# Mutating an antibody Fv against a Flavobacteriales DUF3253 protein

The target is a DUF3253 domain-containing protein from Flavobacteriales; this sequence may be just one domain of it.

Target: MKNISTTIMKFAESRGLEKTFCPSEVARELFPETWRKEMERVRLEADKLVKAKKIEVVQKGVVQSKLPSQLTGPIRLRISHN

Starting Fv: VH: QVQLQESGPGLVKPSETLSLTCTVSGGSNPISGYSWGWIRQPPGKGLEWIGSILFNGYPFYNPSLKSRVTISVDTSKNQFSLKMNSMTAADTAVYYCARLNFKPRSKKNDHGLKPFDYWGQGTLVTVSS VL: QSALTQPPSVSGAPGQRVAISCTGSSANIGAGEDVHWYQQLPRTAPKLLIYGNDKRPSGVPDRFSGSQSGTSASLVITGLQPEDEADYFCQSFNRTLWAAVFGTGTKVTVL

Modelled complex:
Amino acid sequence: MKNISTTIMKFAESRGLEKTFCPSEVARELFPETWRKEMERVRLEADKLVKAKKIEVVQKGVVQSKLPSQLTGPIRLRISHN
Amino acid sequence: QVQLQESGPGLVKPSETLSLTCTVSGGSNPISGYSWGWIRQPPGKGLEWIGSILFNGYPFYNPSLKSRVTISVDTSKNQFSLKMNSMTAADTAVYYCARLNFKPRSKKNDHGLKPFDYWGQGTLVTVSS
Amino acid sequence: QSALTQPPSVSGAPGQRVAISCTGSSANIGAGEDVHWYQQLPRTAPKLLIYGNDKRPSGVPDRFSGSQSGTSASLVITGLQPEDEADYFCQSFNRTLWAAVFGTGTKVTVL
């Protein structure tokens, strides 16, 4: 199984403390031909990392309290500062 | 100003577990906002990255060592640690801890490939039967 | 894991110019990953010398310079000094494996 969680954290470290990245960047890296179909899985794995306080989810420039899978429309992820 | 210092045993028997600690000093919360790495150097040879850990506790490991390595961080003690199981003579090396500095990003192809900007002095670990 | 390839040794007289190559692949330097350089004096820890291909930390003399092109990088020392006698390592990353990759190391000898 390709490691979605590890890849999310690679992007988080790569972008540093302030820049965000899109979950689709993760999906495109791991599943270049089927990435659209994998977007729900990527959001579900991101949920786990948000719950573990490793990342935070941002929508329209604002950190969200809902989990990545609970949000509609474009979201972005960033390393969490705690 | 940041300083790193390795501590742990200098001699390990074959098949046993190596346990090293790196203490970070300089400033009020020196762990936060960085990644922290372990690198080793066999005598007379080059540098090998063992793994690193984000300040929030998420580790990354060298795939060739991953099965026997655990890295952890304790921010309350300003320490991070290395455990390496099943040591053999091939694991004899100087072990360094080092800081991996996050750089500000301003372009799309700026990435988190950061230098190790501060190093501990290193500690020799000998695996001897 | 392929290390970045460096010549085992280079030498020069005081005042001369030496260049150290660092050859990677499409998996690291060729994928756009930065190259960093470290100086390791005998029996000491490595010290950051060049980062981000061509940038010097505070305290590093301007006779040290770095560059990157294609799948390779280069460290140049001009005005070679006796204290420059050391081992030099390049370092990049494999983005797919998220693994730091060091070069094989180059011993610089001052004649």

The site combines a helical face (T6, M9, K10, E13, S14, R15), the following loop (G16, L17, K19), and a patch around K54, I79 and H81. Antibody residues carry H: for heavy chain or L: for light chain, numbered sequentially along each; unprefixed residues are the target's. All structures and binding effects here come from calculation, not experiment. Each mutant is built on and compared with the template, the best design so far.

## H:F55W and H:F60L

In CDR-H2, H:F55 rests against L17, I79 and H81, and H:F60 against M9 and K10. Compared with the template, this mutant shows a large predicted loss of affinity. It cannot be placed reliably, so its contacts are unknown. Tryptophan may crowd its patch, or leucine may cover the helix poorly.

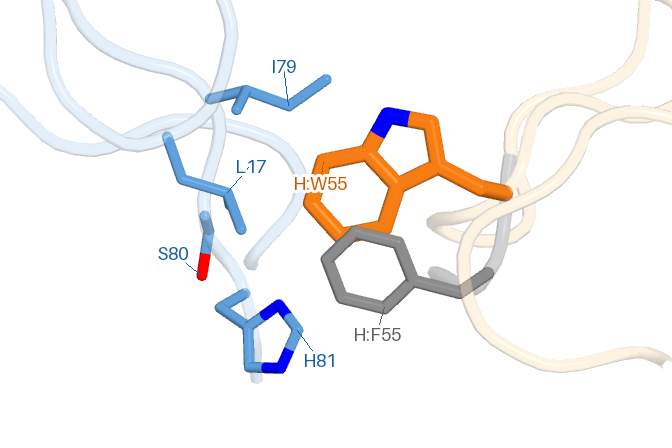
H:F55W near L17, I79 and H81, with the old side chain gray, the new one orange and target residues blue. In every panel, a dashed line is a polar contact in that particular model; the description keeps to bonds found in a majority of the models.

## H:F60S and H:G112E

H:F60 covers M9 and K10, while H:G112 in CDR-H3 grazes S14. The pair is predicted to be strongly unfavorable for binding, and its pose is uncertain. Serine gives up a nonpolar surface, and glutamate might be repelled by E13.

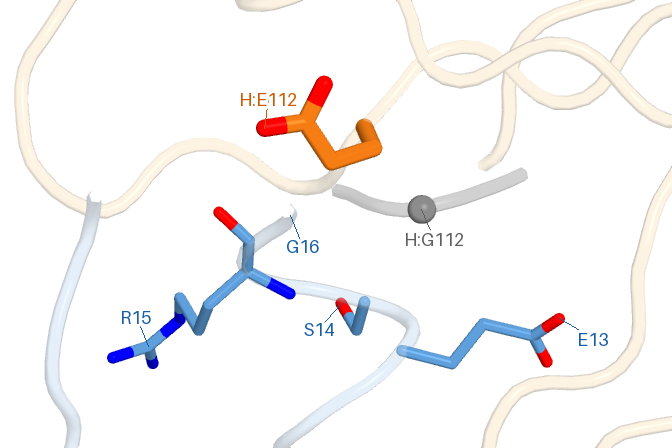
H:G112E beside E13, S14 and R15.

## H:Y58N and H:G112S

H:Y58 in CDR-H2 hydrogen-bonds to T6 and leans on M9; H:G112 only brushes S14. Under these mutations, predicted affinity drops sharply, with no dependable binding mode. Asparagine probably cannot match the ring's reach, though the serine may contribute.

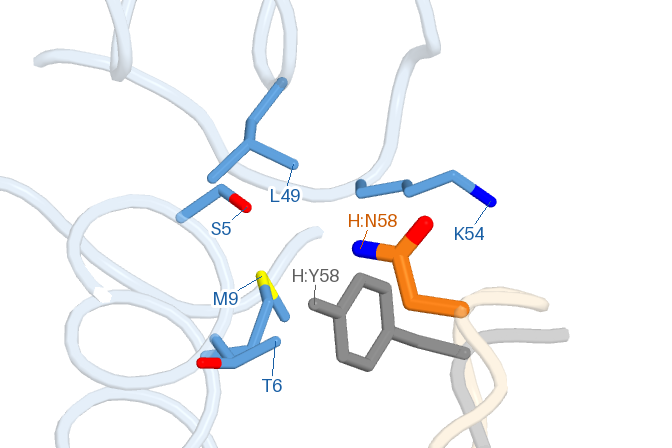
H:Y58N with T6, M9 and K54.

## H:F60R and L:W98R

H:F60 meets M9 and K10. L:W98 in CDR-L3 lies against K10 and S14 and hydrogen-bonds to E13. The computed outcome is a greatly destabilized complex of unresolved geometry. Swapping aromatic rings for positive charges beside K10 is a plausible cause.

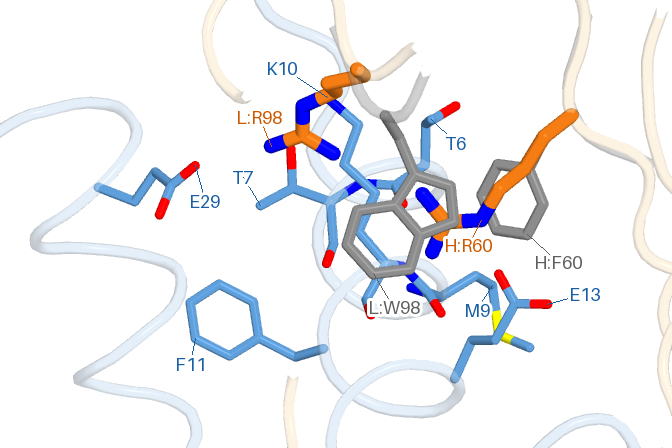
H:F60R and L:W98R around M9, K10 and E13.

## H:L54A and H:N56F

In CDR-H2, H:L54 touches E13 and I79, while H:N56 sits against K54, with hydrogen bonds involving both backbones. Relative to the template, the mutant loses much of its predicted affinity and finds no convincing pose. Alanine may leave a gap, and phenylalanine cannot make side-chain hydrogen bonds like asparagine's.

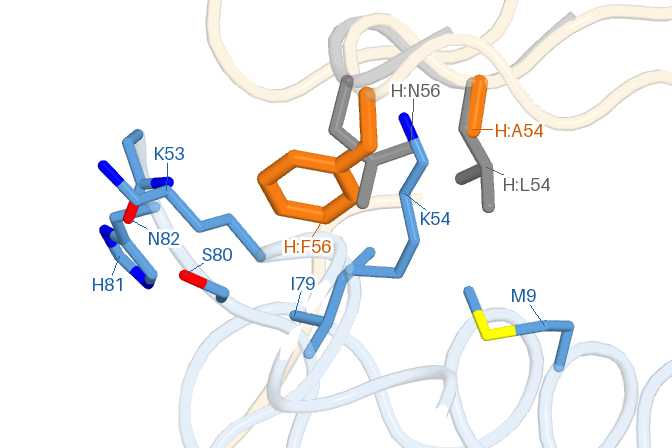
H:L54A and H:N56F near K54 and I79.

## H:L54F and H:N56S

H:L54 again starts against E13 and I79, and H:N56 bonded to K54. These mutations are modelled as highly unfavorable, and placement is unreliable. Leucine's space may be too tight for a ring, or serine too short to reach the K54 backbone.

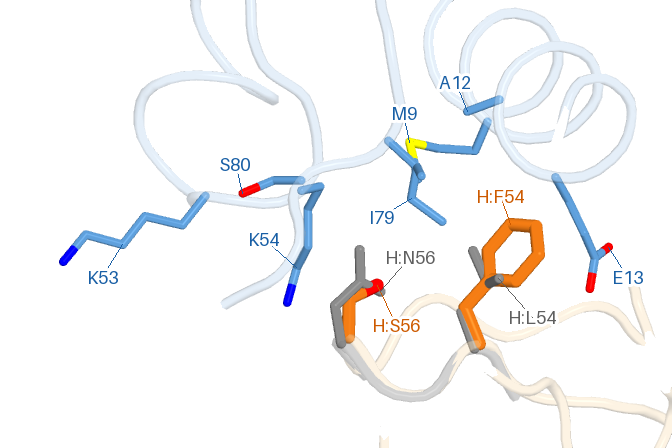
H:L54F and H:N56S near E13, K54 and I79.

## H:F55L and H:R105N

H:F55 contacts L17, I79 and H81; H:R105 in CDR-H3 has no lasting target contact. With both changed, predicted affinity falls steeply and no trustworthy pose emerges. Alongside the tryptophan mutant, this suggests that position 55 needs phenylalanine's shape, although neither change is isolated.

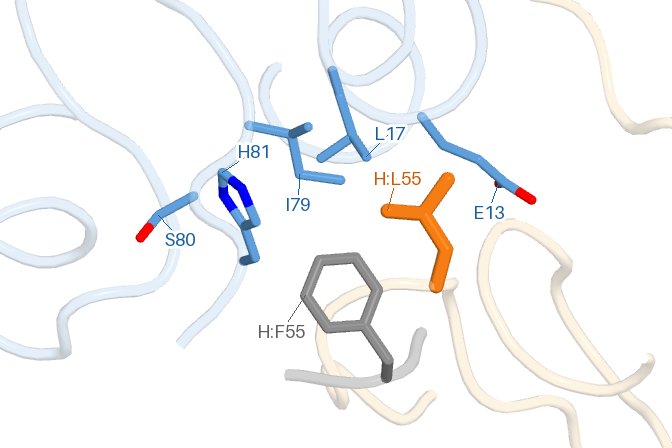
H:F55L facing L17, I79 and H81.

## H:Y58L and H:K114R

H:Y58 engages T6 and M9, whereas H:K114 in CDR-H3 has no regular partner on the target. The predicted outcome is severe destabilization, with the pose undetermined. Leucine lacks both ring and hydroxyl, making it the likelier cause beside a conservative arginine swap.

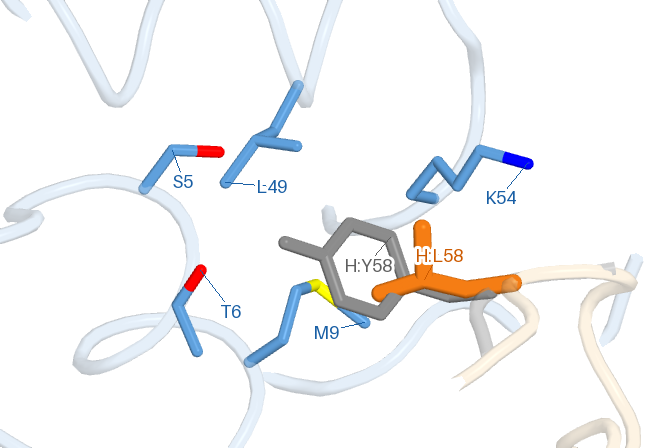
H:Y58L with T6, M9 and L49.

## H:G33S and H:Y58P

H:G33 in CDR-H1 skims L17, and H:Y58 meets T6 and M9. Against the template, the mutant shows far lower computed affinity and no credible docked position. Proline removes the aromatic contact and may distort CDR-H2; serine's share is unknown.

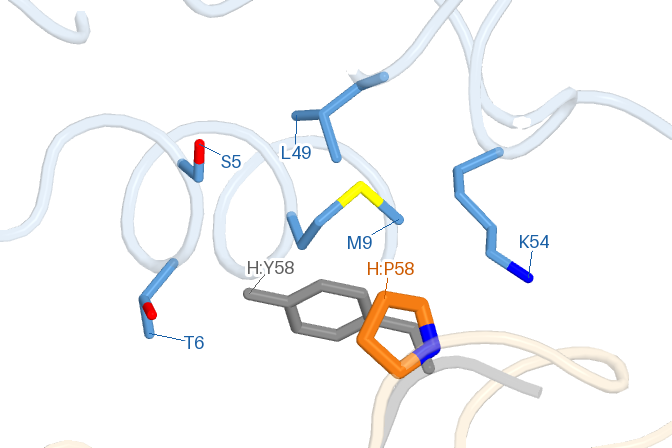
H:Y58P near T6, M9 and K54.

## H:F60E and L:W98Q

H:F60 and L:W98 flank K10, the first also touching M9, the second E13 and S14. This pair is predicted to be very unfavorable, leaving the pose in doubt. As with the arginines, polar side chains seem poor substitutes for these rings, even with a charge complementary to K10.

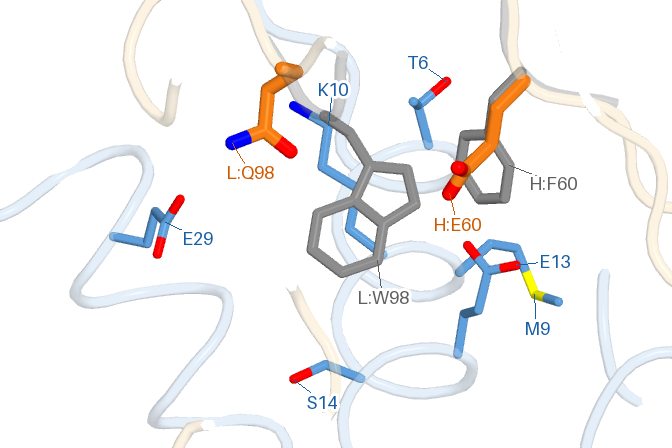
H:F60E and L:W98Q around M9, K10 and E13.

## H:G57K and H:Y58R

H:G57 in CDR-H2 lightly touches K54, next to H:Y58 on T6 and M9. Under these mutations, expected affinity goes far down, and the antibody has no well-defined placement. Added positive charge may repel K54, besides the cost of losing tyrosine.

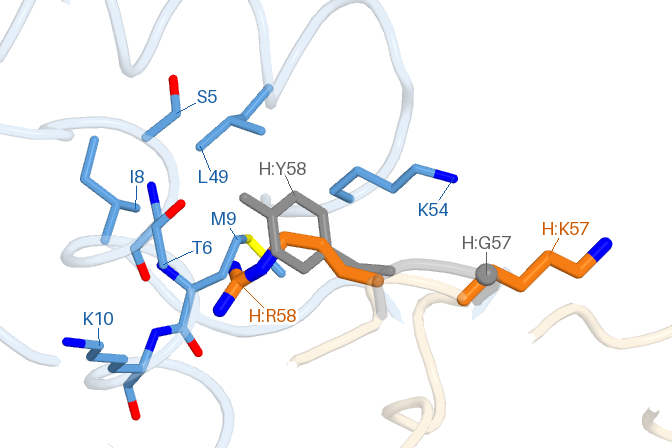
H:G57K and H:Y58R near M9, K10 and K54.

## H:S35Q and H:K103N

H:S35 in CDR-H1 hydrogen-bonds to E13; H:K103 in CDR-H3 makes no persistent contact. The modelled outcome is a more stable complex, and this mutant becomes the template.

H:Q35 keeps the hydrogen bond and also lies against E13, while H:N103 stays unengaged. H:Y58 loses its T6 bond but reaches K54, and H:F102 gains I79. H:L54 releases E13, and H:F55 releases H81. The longer glutamine may fit E13 more snugly, though the two mutations are not separated.

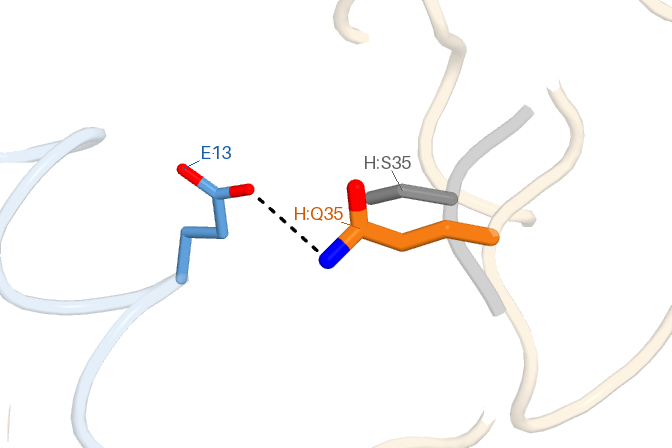
H:S35Q beside E13.

## H:D110G and H:H111T

In CDR-H3, H:D110 forms salt bridges with R15 and K19 and a backbone hydrogen bond to S14. H:H111 also hydrogen-bonds to S14. Compared with the template, the mutant gains predicted affinity, so both mutations are carried forward.

H:G110 has no sustained contact, H:T111 just grazes S14, and H:F55 regains H81. These contacts do not readily explain the gain; perhaps smaller residues let the loop settle more easily.

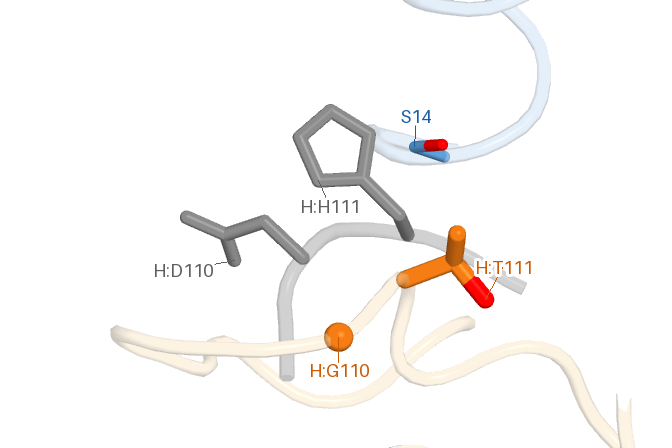
H:D110G and H:H111T near S14.

## H:Y58E and H:F102V

H:Y58 now rests on M9 and K54, and H:F102 in CDR-H3 spans E13, G16, L17 and I79. The pair is computed to be strongly unfavorable, with no reliable pose. Valine probably cannot span that patch, and glutamate suits M9 poorly.

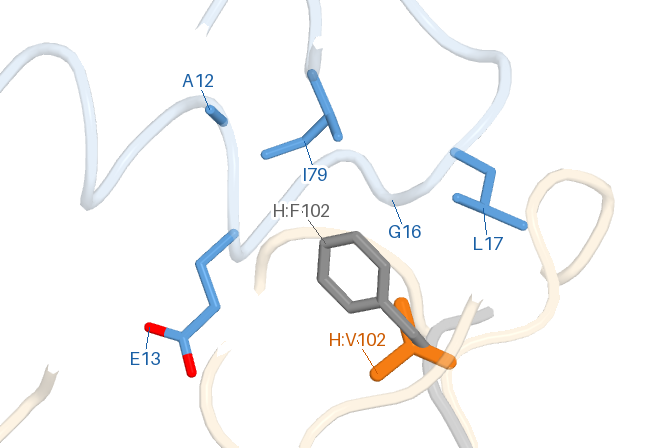
H:F102V facing E13, G16, L17 and I79.

## H:P104L and H:L113V

In CDR-H3, H:P104 lies along S14, R15 and G16, and H:L113 against E13. Under these mutations, predicted affinity holds about steady, and the template stays. H:L104 makes no consistent contact, H:V113 scarcely reaches E13, and H:F102 loses E13. Those contacts apparently contribute little.

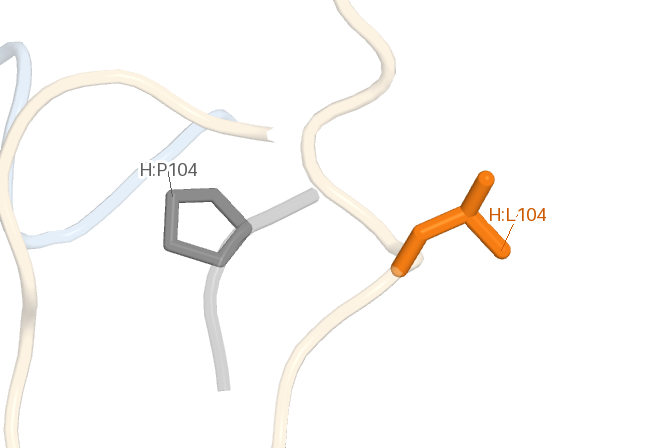
Close-up of H:P104L.

## H:G112A and L:K55Q

Neither H:G112 nor L:K55, in CDR-L2, has a steady contact in this template. The predicted outcome is a stabilized complex, and the mutant becomes the new template.

H:A112 nestles against S14, their backbones hydrogen-bonded. H:T111 closes on S14 and H:K114 forms a salt bridge with E13, while H:F102 loses E13. Alanine may steady the loop, although the contact-free L:Q55 could also contribute. Glutamate and serine here accompanied the loss of aromatic residues, so their own effects remain unknown.

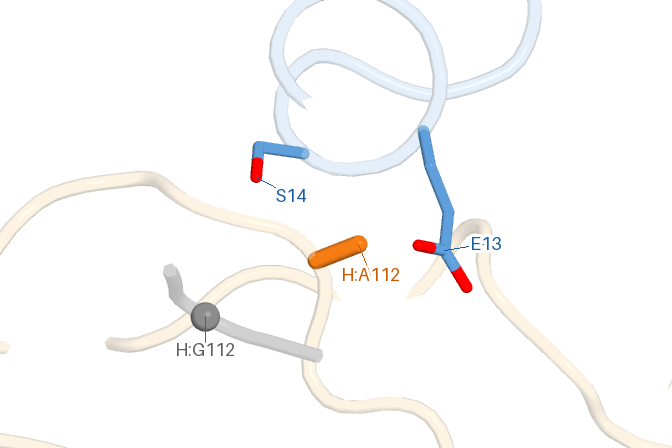
H:G112A beside E13 and S14.

## H:F60W and H:G110V

H:F60 now contacts M9 and E13, and H:G110 brushes S14. Relative to the template, this mutant shows a large loss of predicted affinity and is set aside.

The pose shifts: H:W60 meets T6 and M9, and H:V110 meets F11. H:L54 gains E13, H:Y58 gains L49, and L:R95 forms a salt bridge with E29. However, the close fits of H:Q35 with E13, H:F102 with I79 and H:T111 with S14 disappear. Extra bulk at either position may displace the antibody.

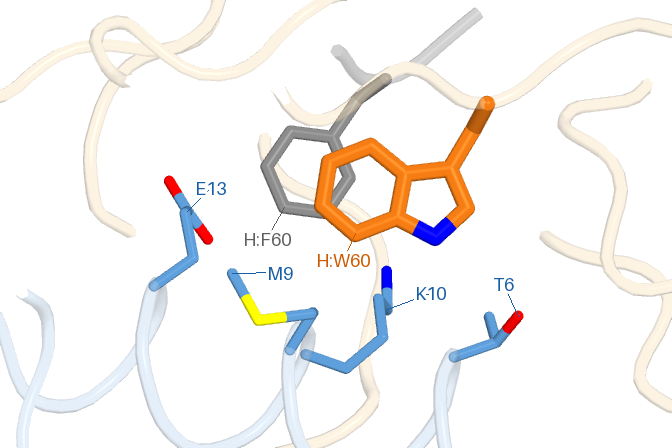
H:F60W with T6, M9, K10 and E13.

## The resulting design

The best design carries H:S35Q, H:K103N, H:D110G, H:H111T, H:G112A and L:K55Q. It is predicted to bind far better than the start, with a confidently modelled interface.

Final Fv: VH: QVQLQESGPGLVKPSETLSLTCTVSGGSNPISGYQWGWIRQPPGKGLEWIGSILFNGYPFYNPSLKSRVTISVDTSKNQFSLKMNSMTAADTAVYYCARLNFNPRSKKNGTALKPFDYWGQGTLVTVSS VL: QSALTQPPSVSGAPGQRVAISCTGSSANIGAGEDVHWYQQLPRTAPKLLIYGNDQRPSGVPDRFSGSQSGTSASLVITGLQPEDEADYFCQSFNRTLWAAVFGTGTKVTVL

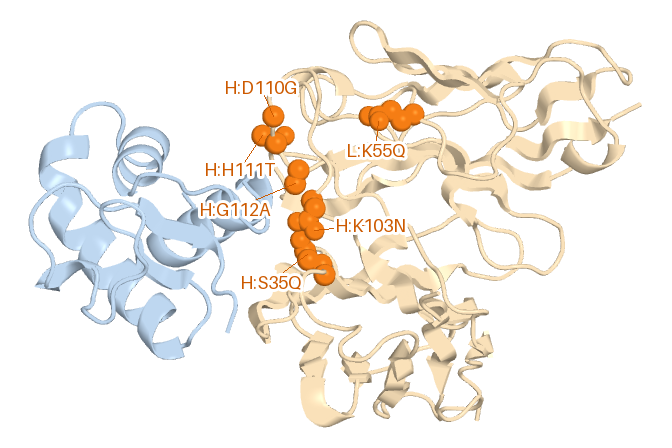
The final complex, target pale blue and antibody pale orange, with mutated side chains as orange spheres.

## What this target wants

The predictions favor aromatic cover for the target's nonpolar surfaces: H:F55 and H:F102 over L17 and I79, H:Y58 and H:F60 over M9, and L:W98 against K10. H:L54 adds an aliphatic contact with I79, and H:N56 supplies hydrogen bonding at K54.

E13 is best served by hydrogen-bond donors and a positive charge, here H:Q35, L:W98 and H:K114. Near S14, the models favor compact residues: H:G110, H:T111 and H:A112. Salt bridges from position 110 appear dispensable, and H:P104 and H:L113 tolerate the substitutions tried.

The predictions argue against resizing or charging the CDR-H2 contact residues, or removing the rings of H:F102 and L:W98. Because every mutant pairs two changes, these preferences are inferences, best supported at H:Y58 and H:F60, where varied replacements all accompany large predicted losses.